The starting design is a 69-residue minibinder that lays its opening loop and its second and third helices against the strands of its target, an Imm1 family immunity protein from an unclassified Pedobacter.

Target: MQLDFDKWNHNVNIGKSIDLTNADFSIVLEKFNQLDQKQFTQIILGGDNDHLIVGGGKGNYVCTFSTNNNDEFYNLINKAASENEDIDLVTGGQEGTFPATIVVGEDAALKALKYYFENQKMNPDLTWEE

Starting design: QLPYSYTPEEGAKVVSDLQNALEALKKLGKPLSEEDKKKIIKALNEVMKDYPFAAAPYRVKIKKLVKAN

Predicted complex (target, then binder):
């Protein structure tokens, strides 16, 4: 399992991948806490076939689970959000306007990351939508 | 390698293409077959493989339109 993170220098991504073999969750937490919607806008936890992607920063995150060799995608749902609201975020170095229903807070994003780090699955206590 | 590492120019083109697809589907005056709905979802998933966050908002919106059609 690996952790990929971006790092933007103007329009050039100089981000890296970290091998998580024998790693503690602390390195995932460190890179998550670095997300700022500017220099650091995206992390990816997992591998080529199955991974959790977390984008954004500063309290607003989009969490996407990709599975089945990247043929199935699930978004973490903010059940408290209005279906008619949008939130502007920078993810993967790209500005975007996201439905508020797929934008979650820090606690939900961390629960998803921790569960995936431990189990390589979507956290079943959270709501996901294909 | 980061599978989702793309330039702002590449991301903007993806957004533009998906915006145009969304607008075309809004203007569609006839029902889609179940096979066409599946093709549309498959095409969105292909874009998600390389451009997940550029595509994610449009995938949500287009899936709603396709489901409602």
């Amino acid at each position: 399992m690996q952790l990929d993170f971006d790092k933007w220098n103007h329009n050039v991504n100089i981000g890296k991948s970290i091998d998580l073999t024998n790693a503690d969750f602390s390195i995932v937490l460190e890179k998550f806490n670095q997300l700022d919607q500017k220099q650091f806008t995206q992390i990816i936890l997992g591998g080529d076939n199955d991974h959790l992607i977390v984008g954004g920063g500063k309290g607003n995150y989009v969490c996407t689970f990709s599975t089945n060799n990247n043929d199935e995608f699930y978004n973490l749902i903010n059940k408290a959000a209005s279906e008619n609201e949008d939130i502007d975020l920078v993810t993967g170095g790209q500005e975007g306007t996201f439905p508020a229903t797929i934008v979650v807070g820090e606690d939900a994003a961390l629960k998803a990351l921790k569960y995936y780090f431990e189990n390589q699955k979507m956290n079943p206590d959270l709501t996901w939508e294909e | 390698q980061l599978p989702y590492s793309y330039t702002p120019e590449e991301g903007a083109k993806v957004v533009s293409d998906l915006q145009n697809a969304l607008e075309a589907l809004k203007k569609l005056g006839k029902p889609l077959s179940e096979e066409d709905k599946k093709k549309i979802i498959k095409a969105l998933n292909e874009v998600m493989k390389d451009y997940p966050f550029a595509a994610a908002p449009y995938r949500v919106k287009i899936k709603k339109l396709v489901k409602a059609n």

Binder Y4 rests on target I44 and I53, and binder F53 nestles among target residues including Q42, I53 and F98. Binder N45, M48 and R59 surround target F73, while binder P57 covers target T97 and F98. All structures and binding effects here are computed, not measured. Below, residues are the binder's unless marked as the target's.

## Step 1: A12Y/R59F

Is A12Y/R59F predicted to bind more strongly than the starting design, or more weakly? More weakly. A12, in helix 1, only grazes target Q94, but R59, in helix 3, lies against target F73 and hydrogen-bonds to its backbone. Phenylalanine's side chain cannot donate such a bond, though with no reliable pose either swap could be responsible.

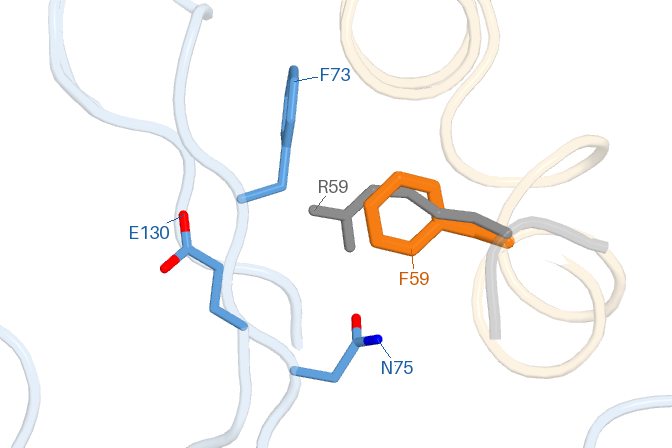
R59F, overlaid on the earlier pose, with the old side chain gray, the new one orange and target F73, N75 and E130 blue. Here and below, any dashes link polar atoms that lie close in one sampled model; a bond that most other predictions lack is treated as absent in the text.

## Step 2: Q1K/K63H

Does Q1K/K63H sacrifice predicted strength? No, it is about preserved. Position 1 skims the target either way, and H63 rests against target E130 where K63 bonded to its backbone. Neither swap is kept.

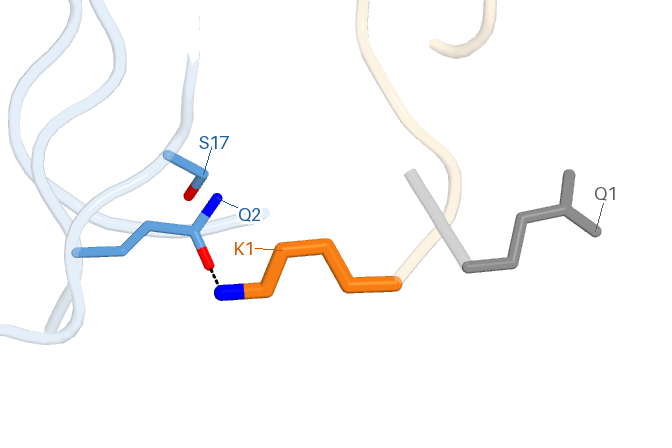
Q1K near target Q2 and S17, with the old binder overlaid on the new pose.

## Step 3: M48T/K61Q

Would you expect M48T/K61Q to make a better or a worse binder? A worse one, by prediction. M48, in helix 2, covers target F73, while K61, in helix 3, brushes target D86 and T97. Threonine may be too short to replace methionine, but the pose is uncertain and the swaps cannot be separated.

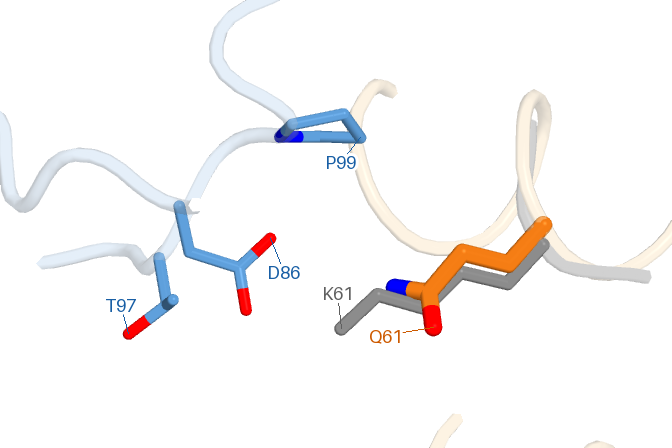
K61Q beside target D86, T97 and P99.

## Step 4: P52F

Which should bind more strongly, P52F or the current lead? Neither; they look equivalent in the prediction. In helix 3, phenylalanine keeps proline's contact with target I53 and reaches target T64 and F73. R59 loses its hydrogen bond, however, perhaps offsetting the gain. Proline stays.

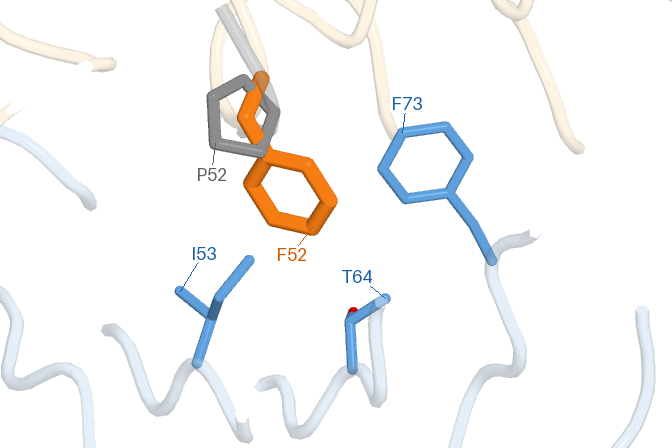
P52F among target I53, T64 and F73.

## Step 5: N45I/M48Y

Which better describes N45I/M48Y, stronger or weaker than the current lead? Weaker, as modelled. Both original residues touch target F73 from helix 2, and N45 bonds to the backbone of target D71. Isoleucine lacks that polar group and tyrosine may crowd the patch, but no dependable pose confirms either idea.

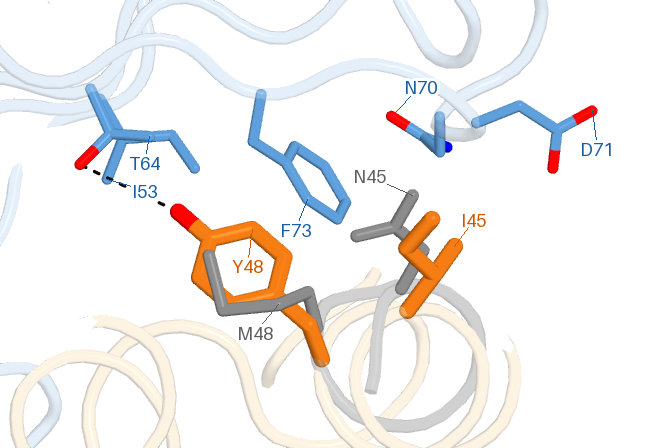
N45I/M48Y near target N70, D71 and F73.

## Step 6: E9L/A12E

Does E9L/A12E cost any binding strength? No, the computed strength holds. L9 gives up a faint contact with target N11, and E12 grazes target Q94 as alanine did. These helix 1 positions seem peripheral here, and the lead is unchanged.

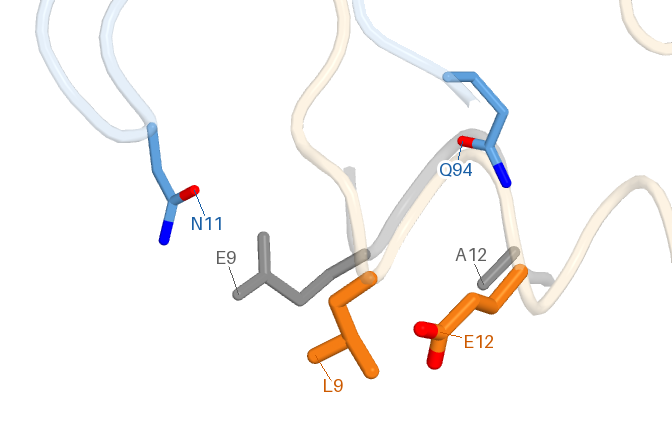
E9L/A12E with target N11 and Q94.

## Step 7: P57T

Can you judge whether P57T makes this binder better or worse? Worse, the prediction says. Proline's ring sits on target T97 and F98, and the variant cannot be placed with confidence. A polar, branched side chain may fit less snugly or reshape helix 3.

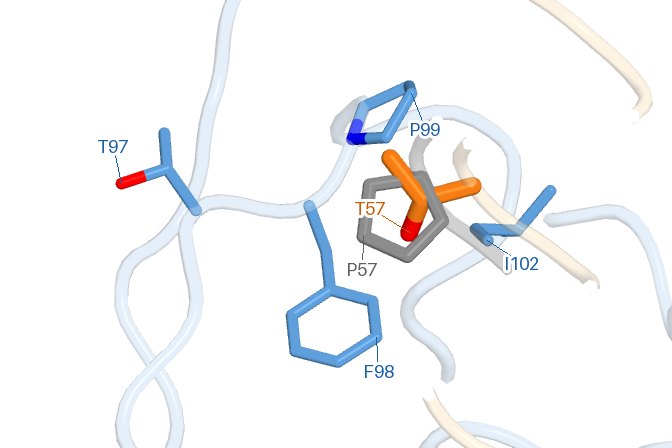
P57T overlaid on the earlier pose, near target T97, F98 and P99.

## Step 8: P3R

How does P3R rank against the current lead? The variant is predicted to bind far more strongly. Proline, in the opening loop, hardly reaches target D4 and I44. Arginine forms a salt bridge with target D4 and hydrogen-bonds to the backbones of target I44, G46 and G47. Its own backbone, with an NH that proline lacks, also bonds to target D4. Together these probably anchor the loop, and P3R is carried forward.

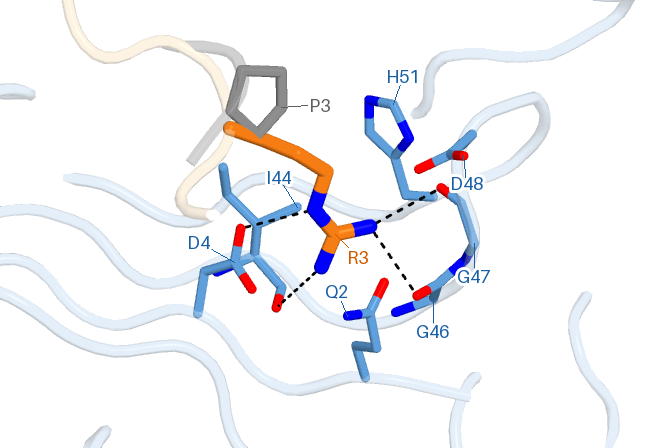
P3R among target D4, I44, G46 and G47.

## Step 9: A56V

Is A56V stronger or weaker than the current lead? Stronger, by computation. Alanine makes no lasting contact from helix 3, whereas valine reaches target F98 and I102, plausibly filling a hydrophobic gap. The swap is kept.

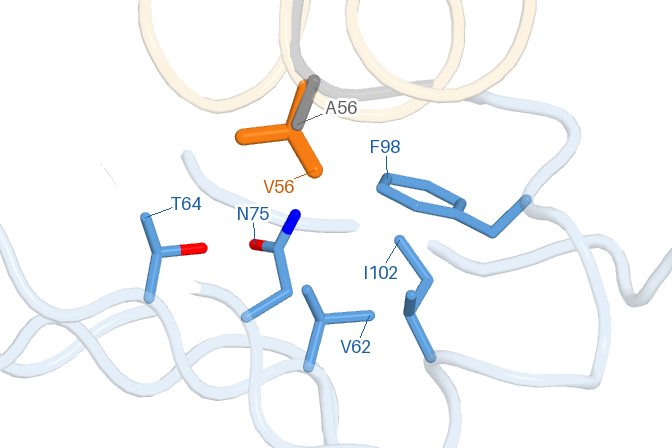
A56V facing target V62, T64, F98 and I102.

## Step 10: S5N/R59Y

Does S5N/R59Y give up binding strength? No, predicted strength improves, and both swaps join the lead. N5, in the loop, now grazes target N13, and Y59 takes over arginine's contact with target F73. Elsewhere, V15 meets target Q94 and F53 gains target I44 and G92. Ring against ring may help, but credit cannot be divided, and the earlier pair containing F59 fared worse.

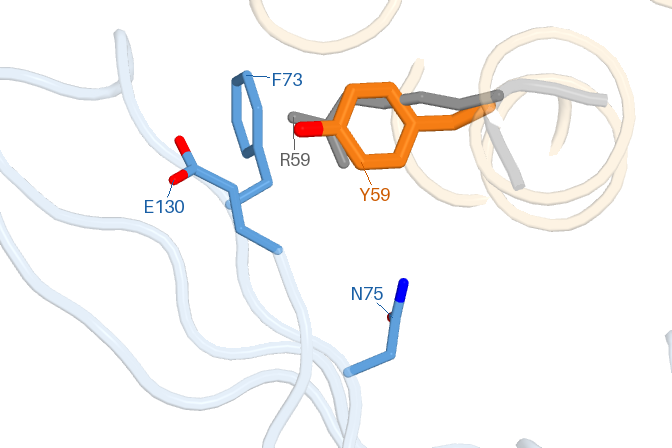
R59Y beside target F73, N75 and E130.

## Step 11: L2Q/N5M

Would you call L2Q/N5M a better or a worse binder? Neither; its modelled binding is comparable. Glutamine trades leucine's packing against target D4 for hydrogen bonds to target N13 and the backbone of target G15, apparently an even exchange. Position 5 still just skims target N13. The lead stands.

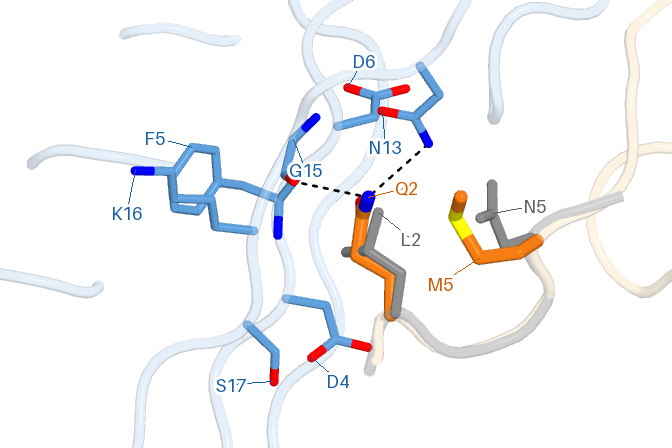
L2Q/N5M along target D4, N13, G15 and K16.

## Step 12: F53W

Which binds more strongly, F53W or the current lead? The lead is predicted to. Tryptophan hydrogen-bonds to target Q42 and touches more of the pocket, but loses phenylalanine's contacts with target I44 and G92. P8, V15 and K61 also lose contacts, suggesting that the larger ring nudges the binder out of its seat.

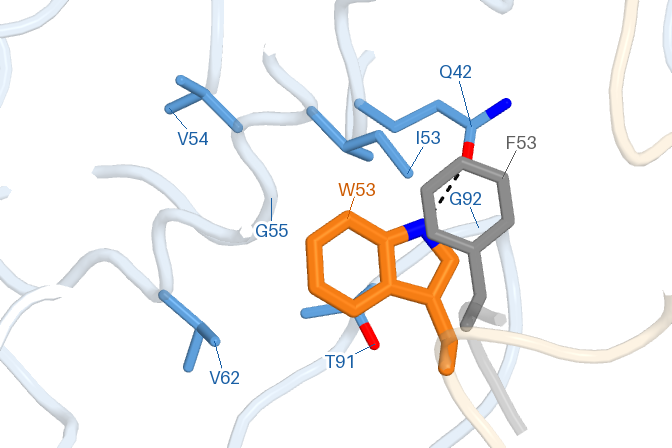
F53W among target Q42, I53, V62 and T91.

## Step 13: N45Y/Y59W

Is N45Y/Y59W better described as stronger or weaker than the current lead? Neither; it is expected to bind equivalently. Both positions stay on target F73 and add target E130, Y45 by a hydrogen bond and W59 by packing. The contacts do not explain the lack of gain, and neither swap is kept.

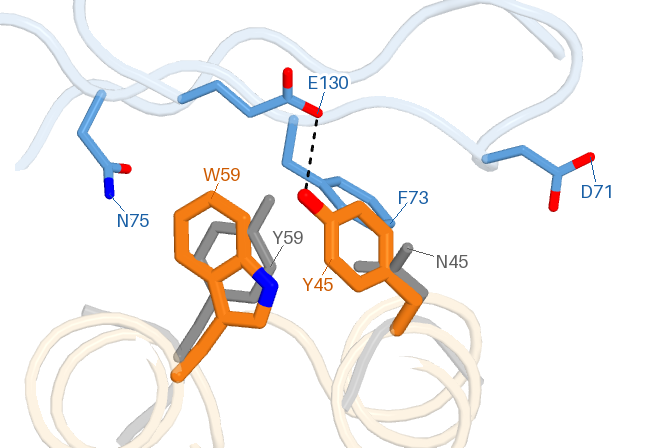
N45Y/Y59W around target F73 and E130.

## Step 14: R3K/K63R

Does R3K/K63R sacrifice strength? No, computed binding improves, and this becomes the current lead. K3 keeps the salt bridge and backbone bond to target D4, drops bonds to target I44 and G47, and settles against target G47 and H51. R63 leans on target E130 instead of bonding to its backbone, while Y59 gains a bond to the backbone of target F73. Either swap, or both, may account for the gain.

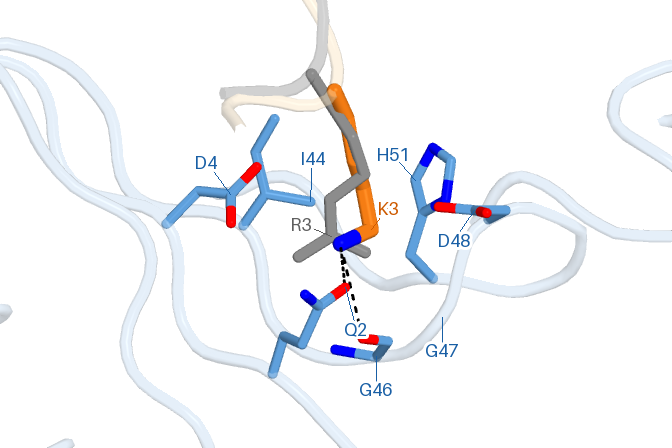
R3K among target D4, I44, G47 and H51.

## Step 15: P57I/K61Y

Does P57I/K61Y turn this into a better or a worse binder? A far worse one, as predicted, with no trustworthy pose. It removes both the proline on target T97 and F98 and the lysine that now forms a salt bridge with target D86. Either loss could unseat helix 3.

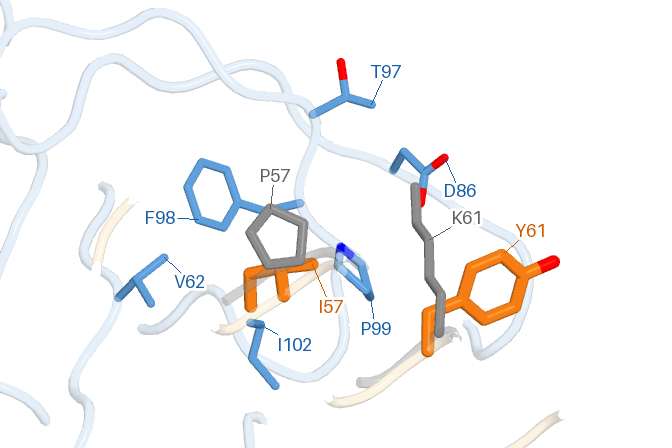
P57I/K61Y overlaid on the earlier pose, near target D86, T97, F98 and P99.

## Step 16: Q1N

Between Q1N and the current lead, which binds more strongly? Neither; the predictions are about level. Both amides merely brush target D4 and S17 from the tip of the chain, so their length seems unimportant. Q1 stays.

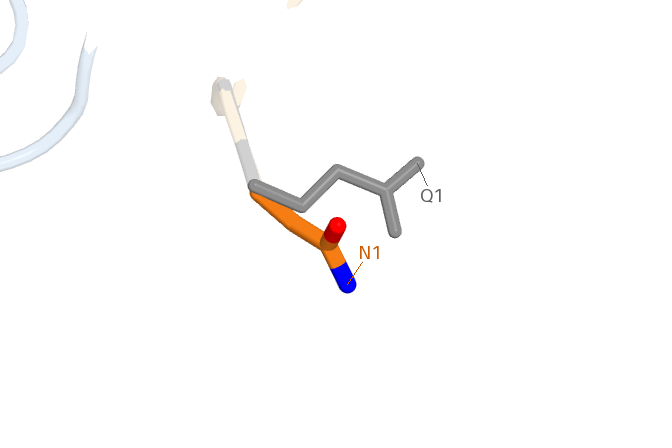
Q1N, with no target residue near enough to draw.

## Step 17: Y6R

Is Y6R a stronger binder than the current lead, or a weaker one? Far weaker, as modelled. Tyrosine only grazes target W8 and Q94, and arginine grazes just the former. But nearby K3 loses its salt bridge to target D4 and its contacts with target G46 and G47, so Y6 may help hold the loop in position.

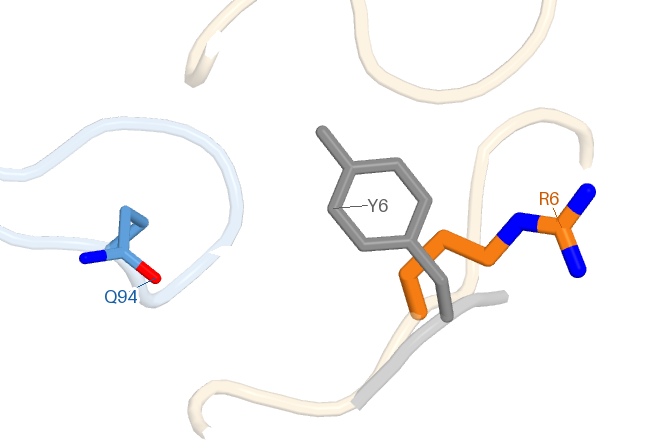
Y6R near target Q94.

## What this target wants

The best design comes from step 14. It carries P3K/S5N/A56V/R59Y/K63R and is predicted to bind far more strongly than the start, with a confidently modelled interface.

Final design: QLKYNYTPEEGAKVVSDLQNALEALKKLGKPLSEEDKKKIIKALNEVMKDYPFAAVPYYVKIRKLVKAN

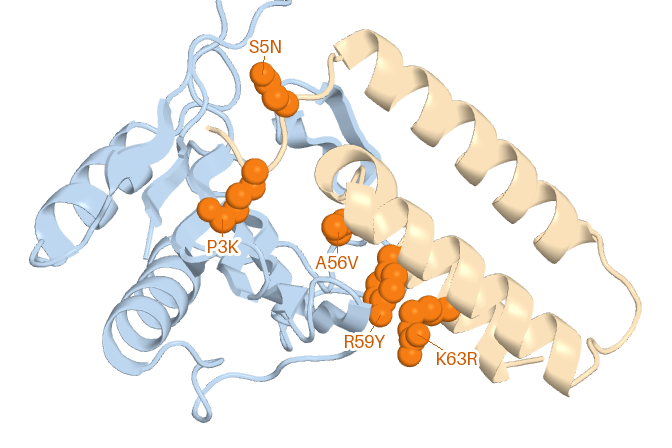
The final complex, with the target pale blue, the binder pale orange and side chains changed from the start as orange spheres.

In the opening loop, the predictions favor a long, positive side chain at position 3 to pair with target D4, with Y4 against target I44 and H51 and tyrosine retained at 6. Along helix 3 they favor closely fitted hydrophobic residues: phenylalanine at 53, with valine at 56 and proline at 57 over target F98. The best design also meets target F73 with M48 and Y59, and target D71, D86 and E83 with K49, K61 and K64, though none of these is tested alone.

Positions 1, 2, 5, 9 and 52 tolerate the swaps tried. The predictions argue against tryptophan at 53, arginine at 6, replacing P57 and, less certainly, replacing M48. Added contacts seem to pay only when the main anchors stay seated.